The binder covers a strand-and-loop surface on a fibronectin type III domain protein from Lentzea atacamensis. It pairs backbone to backbone with a valine-rich strand near the target's N terminus and reaches across to a loop near the C terminus. Every structure and binding effect here is computed, not measured.

Target sequence: MTDRPCVVAVERTEDTLTVVWSYPDADAFNVQWWEERGRPRKGVEVAARRYTVRDAEPHRTYGFSVEACQKRFLGRSTCTPWYSVVVPAVRSLPGRGFADAGHP

Starting binder, our first running best: QPAHRRRRYIGIFVKLDGINVIQEYDANVPPGRYRFYLTVTVRGRTYHFDRVPASEVAAKFREAGLTDDEVRRVLARLRERMQ

Swaps are always in the binder, and target residues are identified as such.

## Round 1

Which way does predicted affinity move with Arg8→Asp + Ile10→Lys + Thr39→Leu? Arg8 forms a salt bridge with target Glu11, Ile10 rests against that same glutamate, and Thr39 grazes target Arg91.

Sharply downward, with no reliable bound structure. Asp8 would put like charges together, a plausible cause, though the three swaps cannot be separated.

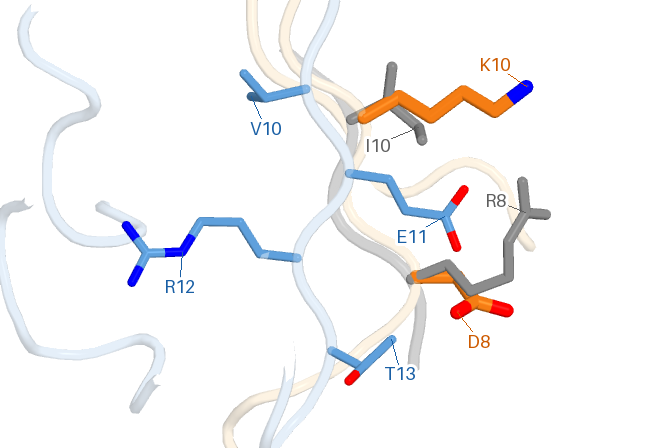
Ile10→Lys and Arg8→Asp overlaid on the earlier pose near target Glu11 and Arg12, with old side chains gray, new ones orange and target residues blue. Each close-up shows one of several predicted models, with close polar atoms joined by dashes; the description keeps to bonds found in a majority of the models.

## Round 2

Does predicted binding rise after Ile10→Val + Tyr37→Ile + Leu38→Arg? Ile10 touches target Glu11, Tyr37 lies against target Arg91 and Ser92, and Leu38 makes a backbone hydrogen bond to that arginine.

No, it falls steeply, and no convincing complex emerges. Losing the aromatic ring or adding positive charge near target Arg91 could be responsible.

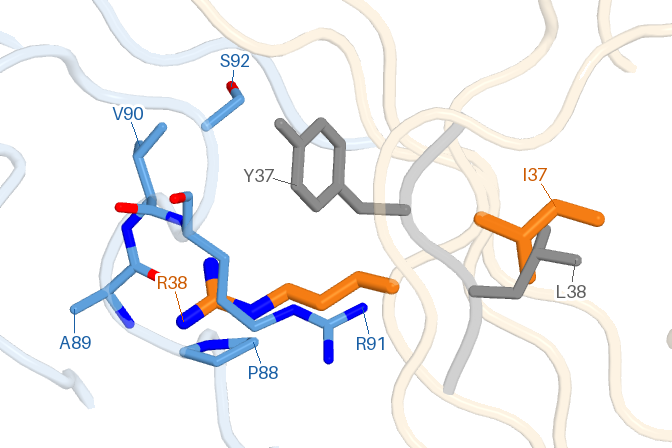
Leu38→Arg and Tyr37→Ile overlaid on the earlier pose near target Val90, Arg91 and Ser92.

## Round 3

Does Gly11→Ile raise predicted binding? Gly11 pairs with target Val10 through the backbone but has no side chain to offer.

It does, and this becomes the running best. Ile11 keeps the hydrogen bond and adds side-chain contact with target Val10. Isoleucine suits strands and probably covers hydrophobic surface that glycine leaves bare. The binder also shifts, bringing its Glu24 against target Pro94 and Gly95.

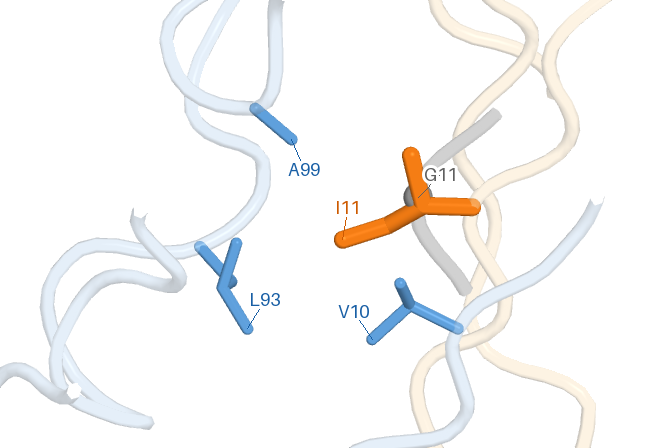
Gly11→Ile with target Val10, Leu93 and Ala99.

## Round 4

Is Ile11→Met + Ile12→Trp + Phe13→Arg positive, negative or null for predicted affinity? Ile11 sits against target Val10, Ile12 brushes target Val8 and Ala9, and Phe13 covers target Val7 and Val8.

Most likely strongly negative, with no dependable pose. Three consecutive residues of the pairing strand change, and putting a charge among the target's valines seems especially unfavorable.

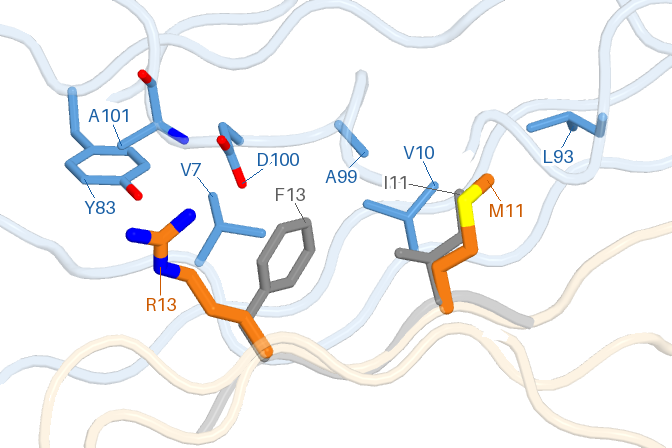
Ile11→Met and Phe13→Arg overlaid on the earlier pose near target Val7, Val10 and Tyr83.

## Round 5

Does Glu24→Asp + Tyr37→Phe + Asp50→Val leave predicted affinity intact? Glu24 hydrogen-bonds to the target backbone from Gly95 to Gly97, Tyr37 touches target Pro94, and Asp50 forms a salt bridge with target Arg96.

No, it drops heavily, and the binder finds no clear placement. Shortening one acid, deleting a hydroxyl and removing another acid may together weaken the polar hold on this loop.

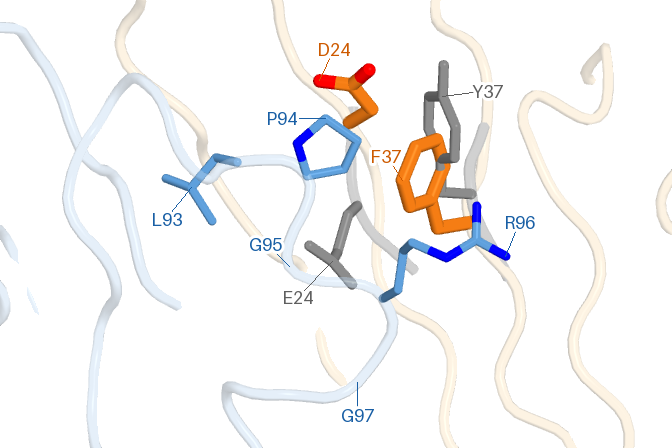
Glu24→Asp and Tyr37→Phe overlaid on the earlier pose near target Pro94, Gly95 and Arg96.

## Round 6

Is there a predicted binding penalty from Tyr34→Arg + His48→Asp + Ser55→Ala? His48 just reaches target Arg96, while the other two make no lasting target contact.

None; it's a bonus, and all three join Ile11 in the running best. No new side chain holds steady contact with the target, so direct contacts don't explain the gain. The binder resettles, with Arg7 engaging target Glu14, Tyr9 meeting target Arg12, and Glu24 now beside target Pro88 and Arg91.

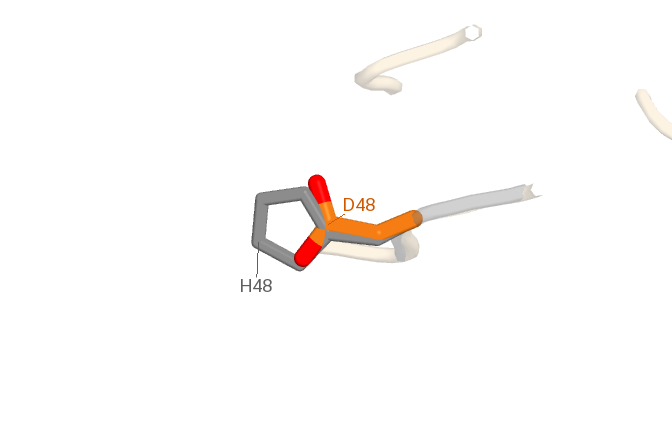
His48→Asp with the old binder overlaid on the new pose and no target residue near enough to draw.

## Round 7

Where does predicted affinity go with Phe13→Ile + Arg33→Pro + Arg81→Lys? Phe13 covers target Val7, Val10 and Val85 and pairs with the backbone of target Val8. Arg81 also touches that Val8, while Arg33 has no regular partner.

Far downward. Lys81 adds a hydrogen bond to the backbone of target Val7, but in the shifted pose Ile13 loses both the valine cluster and its strand pairing. That loss is the likeliest explanation.

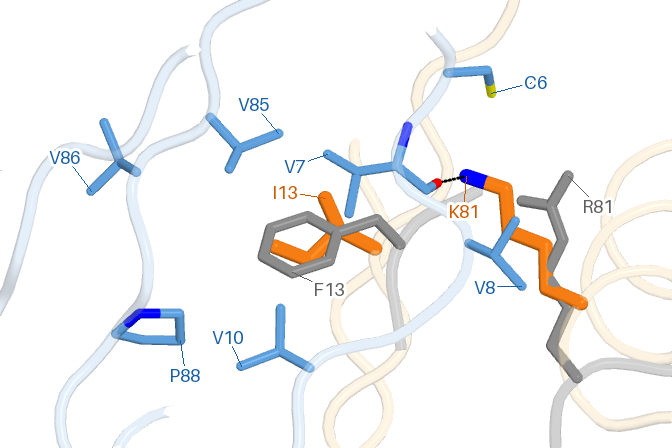
Phe13→Ile and Arg81→Lys with target Val7, Val8, Val10 and Val85.

## Round 8

Does predicted binding rise after Arg33→Glu alone? Arg33 sits in a loop without consistent target contact.

No, it stays about flat, and the swap is not kept. Glu33 meets target Arg96 and bonds to its backbone, while binder Arg51 leaves target Pro94. These peripheral contacts may cancel or simply matter little.

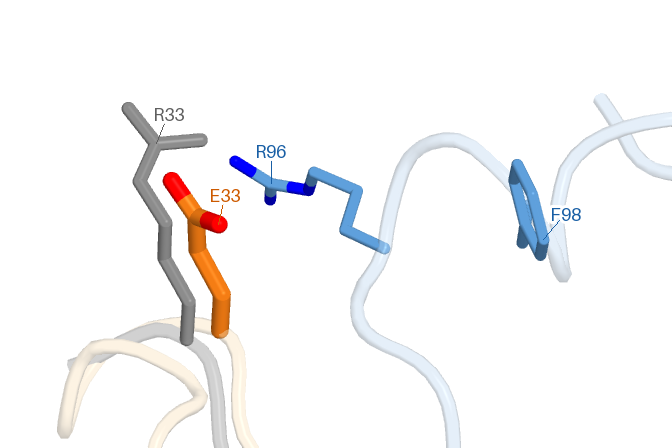
Arg33→Glu with target Arg96 and Phe98.

## Round 9

Does Glu24→Asn strengthen predicted binding? Glu24 lies against target Pro88 and Arg91 and forms a salt bridge with the latter.

It doesn't; it weakens it greatly. Asn24 ends up at target Pro94 and Gly95, and as the pose moves, binder Tyr9 loses target Arg12 and Arg91. A shorter, neutral side chain cannot make the salt bridge, which probably helps position the whole binder.

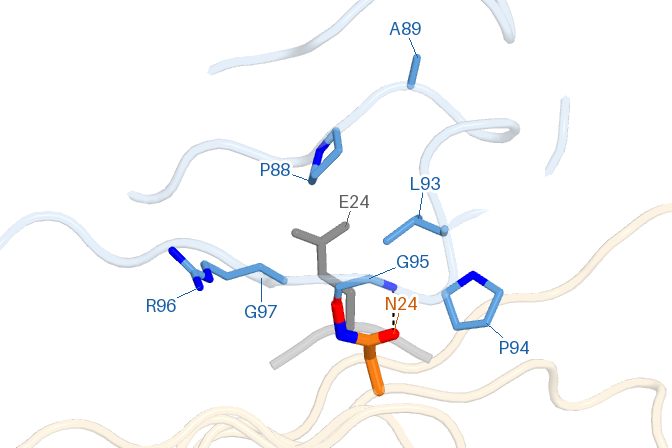
Glu24→Asn with target Pro88, Pro94 and Gly95.

## Round 10

How does Ile10→Val + Phe13→Met + Arg81→Pro rate for predicted affinity? Ile10 touches target Glu11, Phe13 spans three target valines, and Arg81 leans on target Val8.

Very negative, most likely. Val10 and Pro81 retain their predecessors' partners, but of the three valines Met13 covers only target Val7. Methionine may be too narrow to replace the ring, and proline could disturb the binder's second helix.

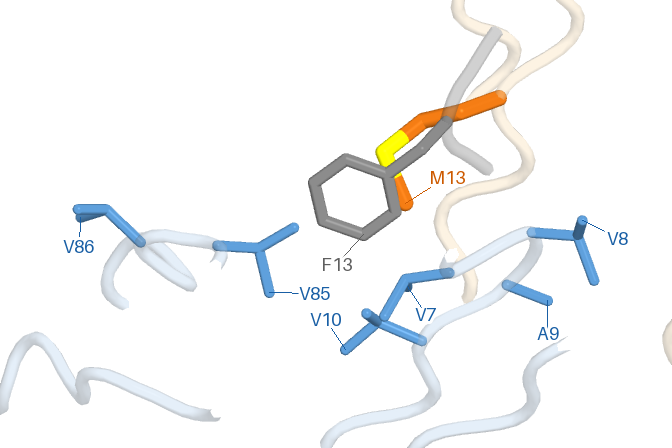
Phe13→Met with target Val7, Val10 and Val85.

## Round 11

Does predicted affinity survive Arg6→Leu + Arg7→Glu + Ile11→Met intact? Arg6 forms salt bridges with target Glu14 and Asp15, and Arg7 touches target Thr13, Glu14 and Val90. Ile11 contacts target Val10, Arg12 and Pro88.

No, it drops. Leu6 finds many neighbors, including target Pro58 and Leu93, and Met11 keeps isoleucine's partners. But Glu7 hardly engages, and binder Arg8 loses its salt bridge. The extra packing apparently cannot replace charge pairing with this acidic patch.

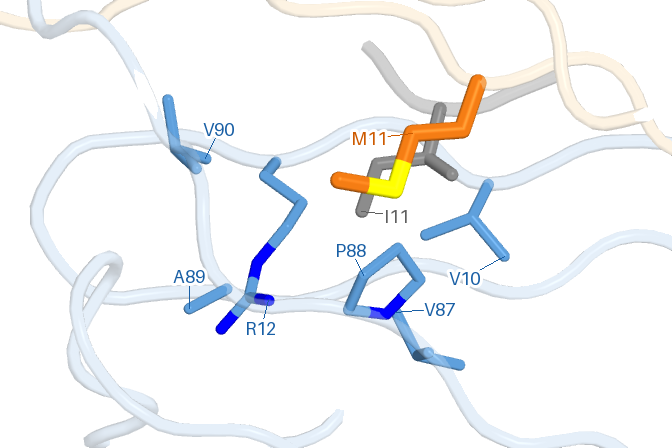
Ile11→Met with target Val10, Arg12 and Pro88.

## Round 12

Does Ile11→Met + Lys15→Pro + Tyr37→Phe carry a predicted penalty? Ile11 nestles against target Val10, Arg12 and Pro88, Lys15 against target Tyr83, and Tyr37 against target Arg91 and Leu93.

Yes, it does. Met11 trades side-chain contact with target Val10 for Val90, Pro15 moves to target Cys6, and Phe37 exchanges target Leu93 for Ser92. Proline lacks a backbone NH and may unsettle the strand, though no swap is isolated.

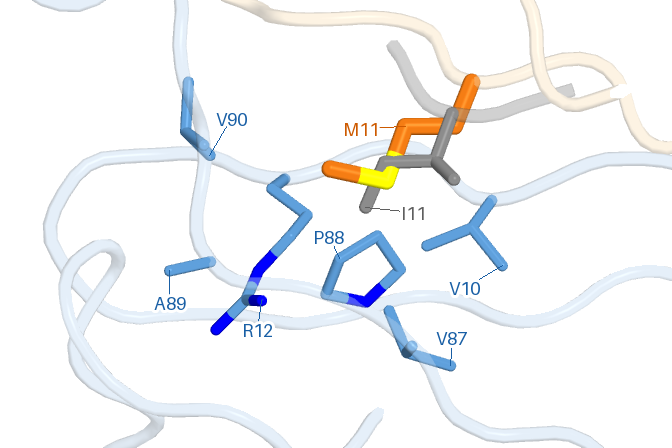
Ile11→Met with target Val10, Pro88 and Val90.

## Round 13

Which direction does predicted affinity take with Tyr9→Met? Tyr9 pairs with the backbone of target Arg12 and also nestles against that residue and target Val90, Arg91 and Leu93.

Steeply downward. Met9 preserves everything except the packing against target Arg12, while binder Arg7 and Glu24 each lose a contact. The broad ring probably bridges the target's strand and loop in a way a flexible chain cannot.

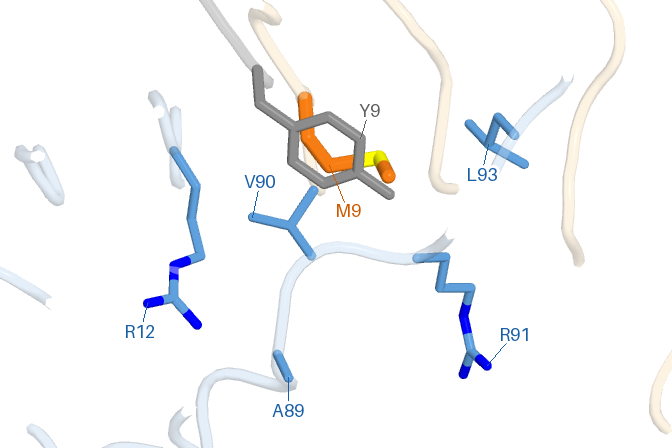
Tyr9→Met with target Arg12, Val90, Arg91 and Leu93.

## Round 14

Does predicted binding improve after Tyr9→Ile + Phe13→Trp + Arg81→His? Tyr9 spans target Arg12 and the loop around Arg91, Phe13 covers the target's valine cluster, and Arg81 touches target Val8.

No, it falls a long way. Backbone pairing survives and His81 stays put, but Ile9 packs only against target Leu93. Trp13 gives up target Val7 and Val85 while gaining Ala9, and binder Glu24 loses its salt bridge. Both aromatic sites seem to need a particular shape.

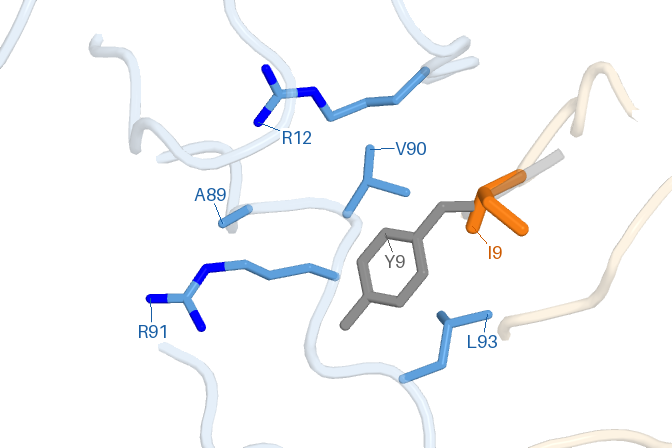
Tyr9→Ile with target Arg12, Val90, Arg91 and Leu93.

## Round 15

Does Ile10→Tyr + Glu24→Lys + Asp50→Phe raise predicted binding? Ile10 touches target Glu11, Glu24 pairs with target Arg91, and Asp50 skims target Leu93.

It doesn't; it lowers it. Tyr10 adds target Ala9, Phe50 reaches target Gly95 and Arg96, and Lys24 moves to target Phe98. As with Asn24, the salt bridge disappears and binder Tyr9 loses both target arginines, suggesting that the acid matters.

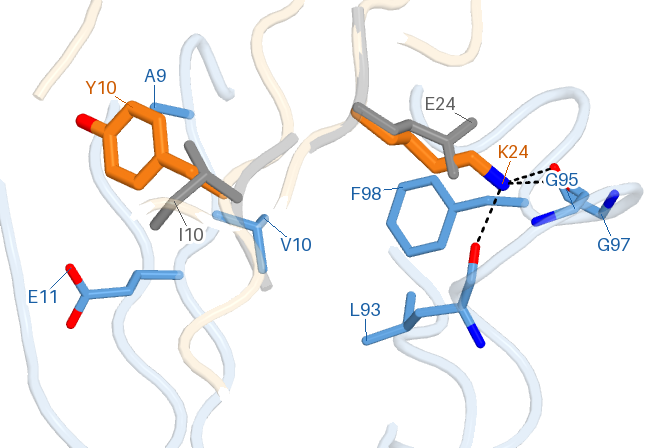
Glu24→Lys and Ile10→Tyr, with the old binder overlaid on the new pose, near target Ala9, Glu11 and Phe98.

## Round 16

Is Arg81→Leu positive, negative or null for predicted affinity? Arg81 rests against target Val8 from the second helix.

Null, most likely, so the running best stands. Leu81 makes the same contact, suggesting that it needs no charge. That points suspicion in rounds 7, 10 and 14 toward the strand swaps, without clearing the other substitutions at 81.

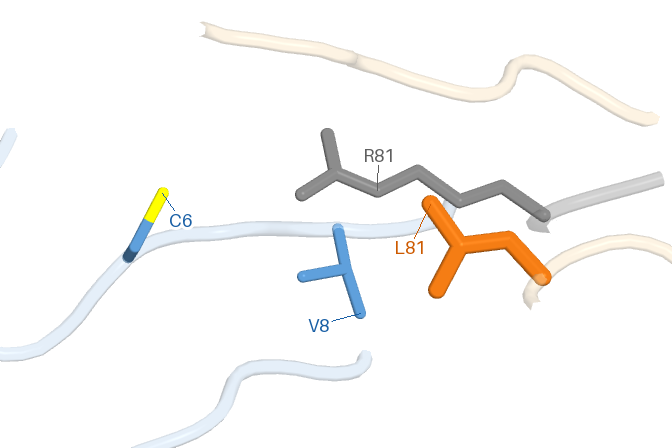
Arg81→Leu with target Cys6 and Val8.

## What this target wants

The overall best comes from round 6 and carries Gly11→Ile + Tyr34→Arg + His48→Asp + Ser55→Ala. It is predicted to bind far better than the start, with a confidently modelled interface.

Its sequence: QPAHRRRRYIIIFVKLDGINVIQEYDANVPPGRRRFYLTVTVRGRTYDFDRVPAAEVAAKFREAGLTDDEVRRVLARLRERMQ

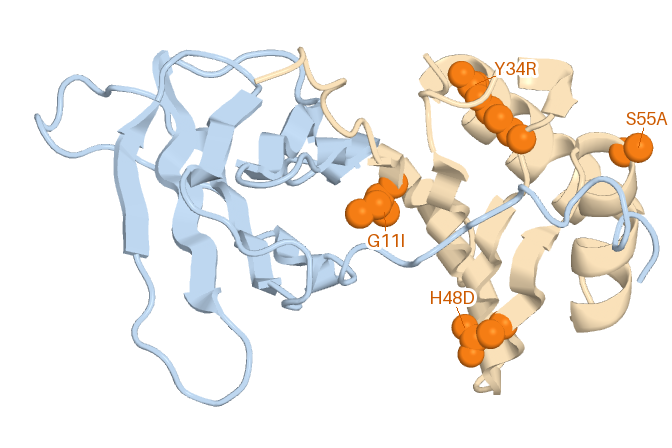
The final complex, with the target pale blue, the binder pale orange and side chains that differ from the start as orange spheres.

The predictions favor a binder strand that pairs with target Val8, Val10 and Arg12 and presents three well-fitted side chains. Tyr9 bridges target Arg12 and the nearby loop, Ile11 covers target Val10, and Phe13 spans the valine cluster. Single swaps support the first two, while the case for Phe13 rests on combined swaps.

Around that core, they favor complementary charges: arginines at binder positions 6 to 8 beside target Glu11, Glu14 and Asp15, and Glu24 opposite target Arg91. Binder Tyr37 helps cover the loop, though it is never tested alone. Position 33 accepts glutamate and position 81 accepts leucine, neither with a predicted gain.

The modelled results argue against leaving glycine at 11, replacing the rings at 9 and 13, removing the acid at 24, or placing acids beside the target's acidic patch. New contacts elsewhere do not appear to make up for those losses.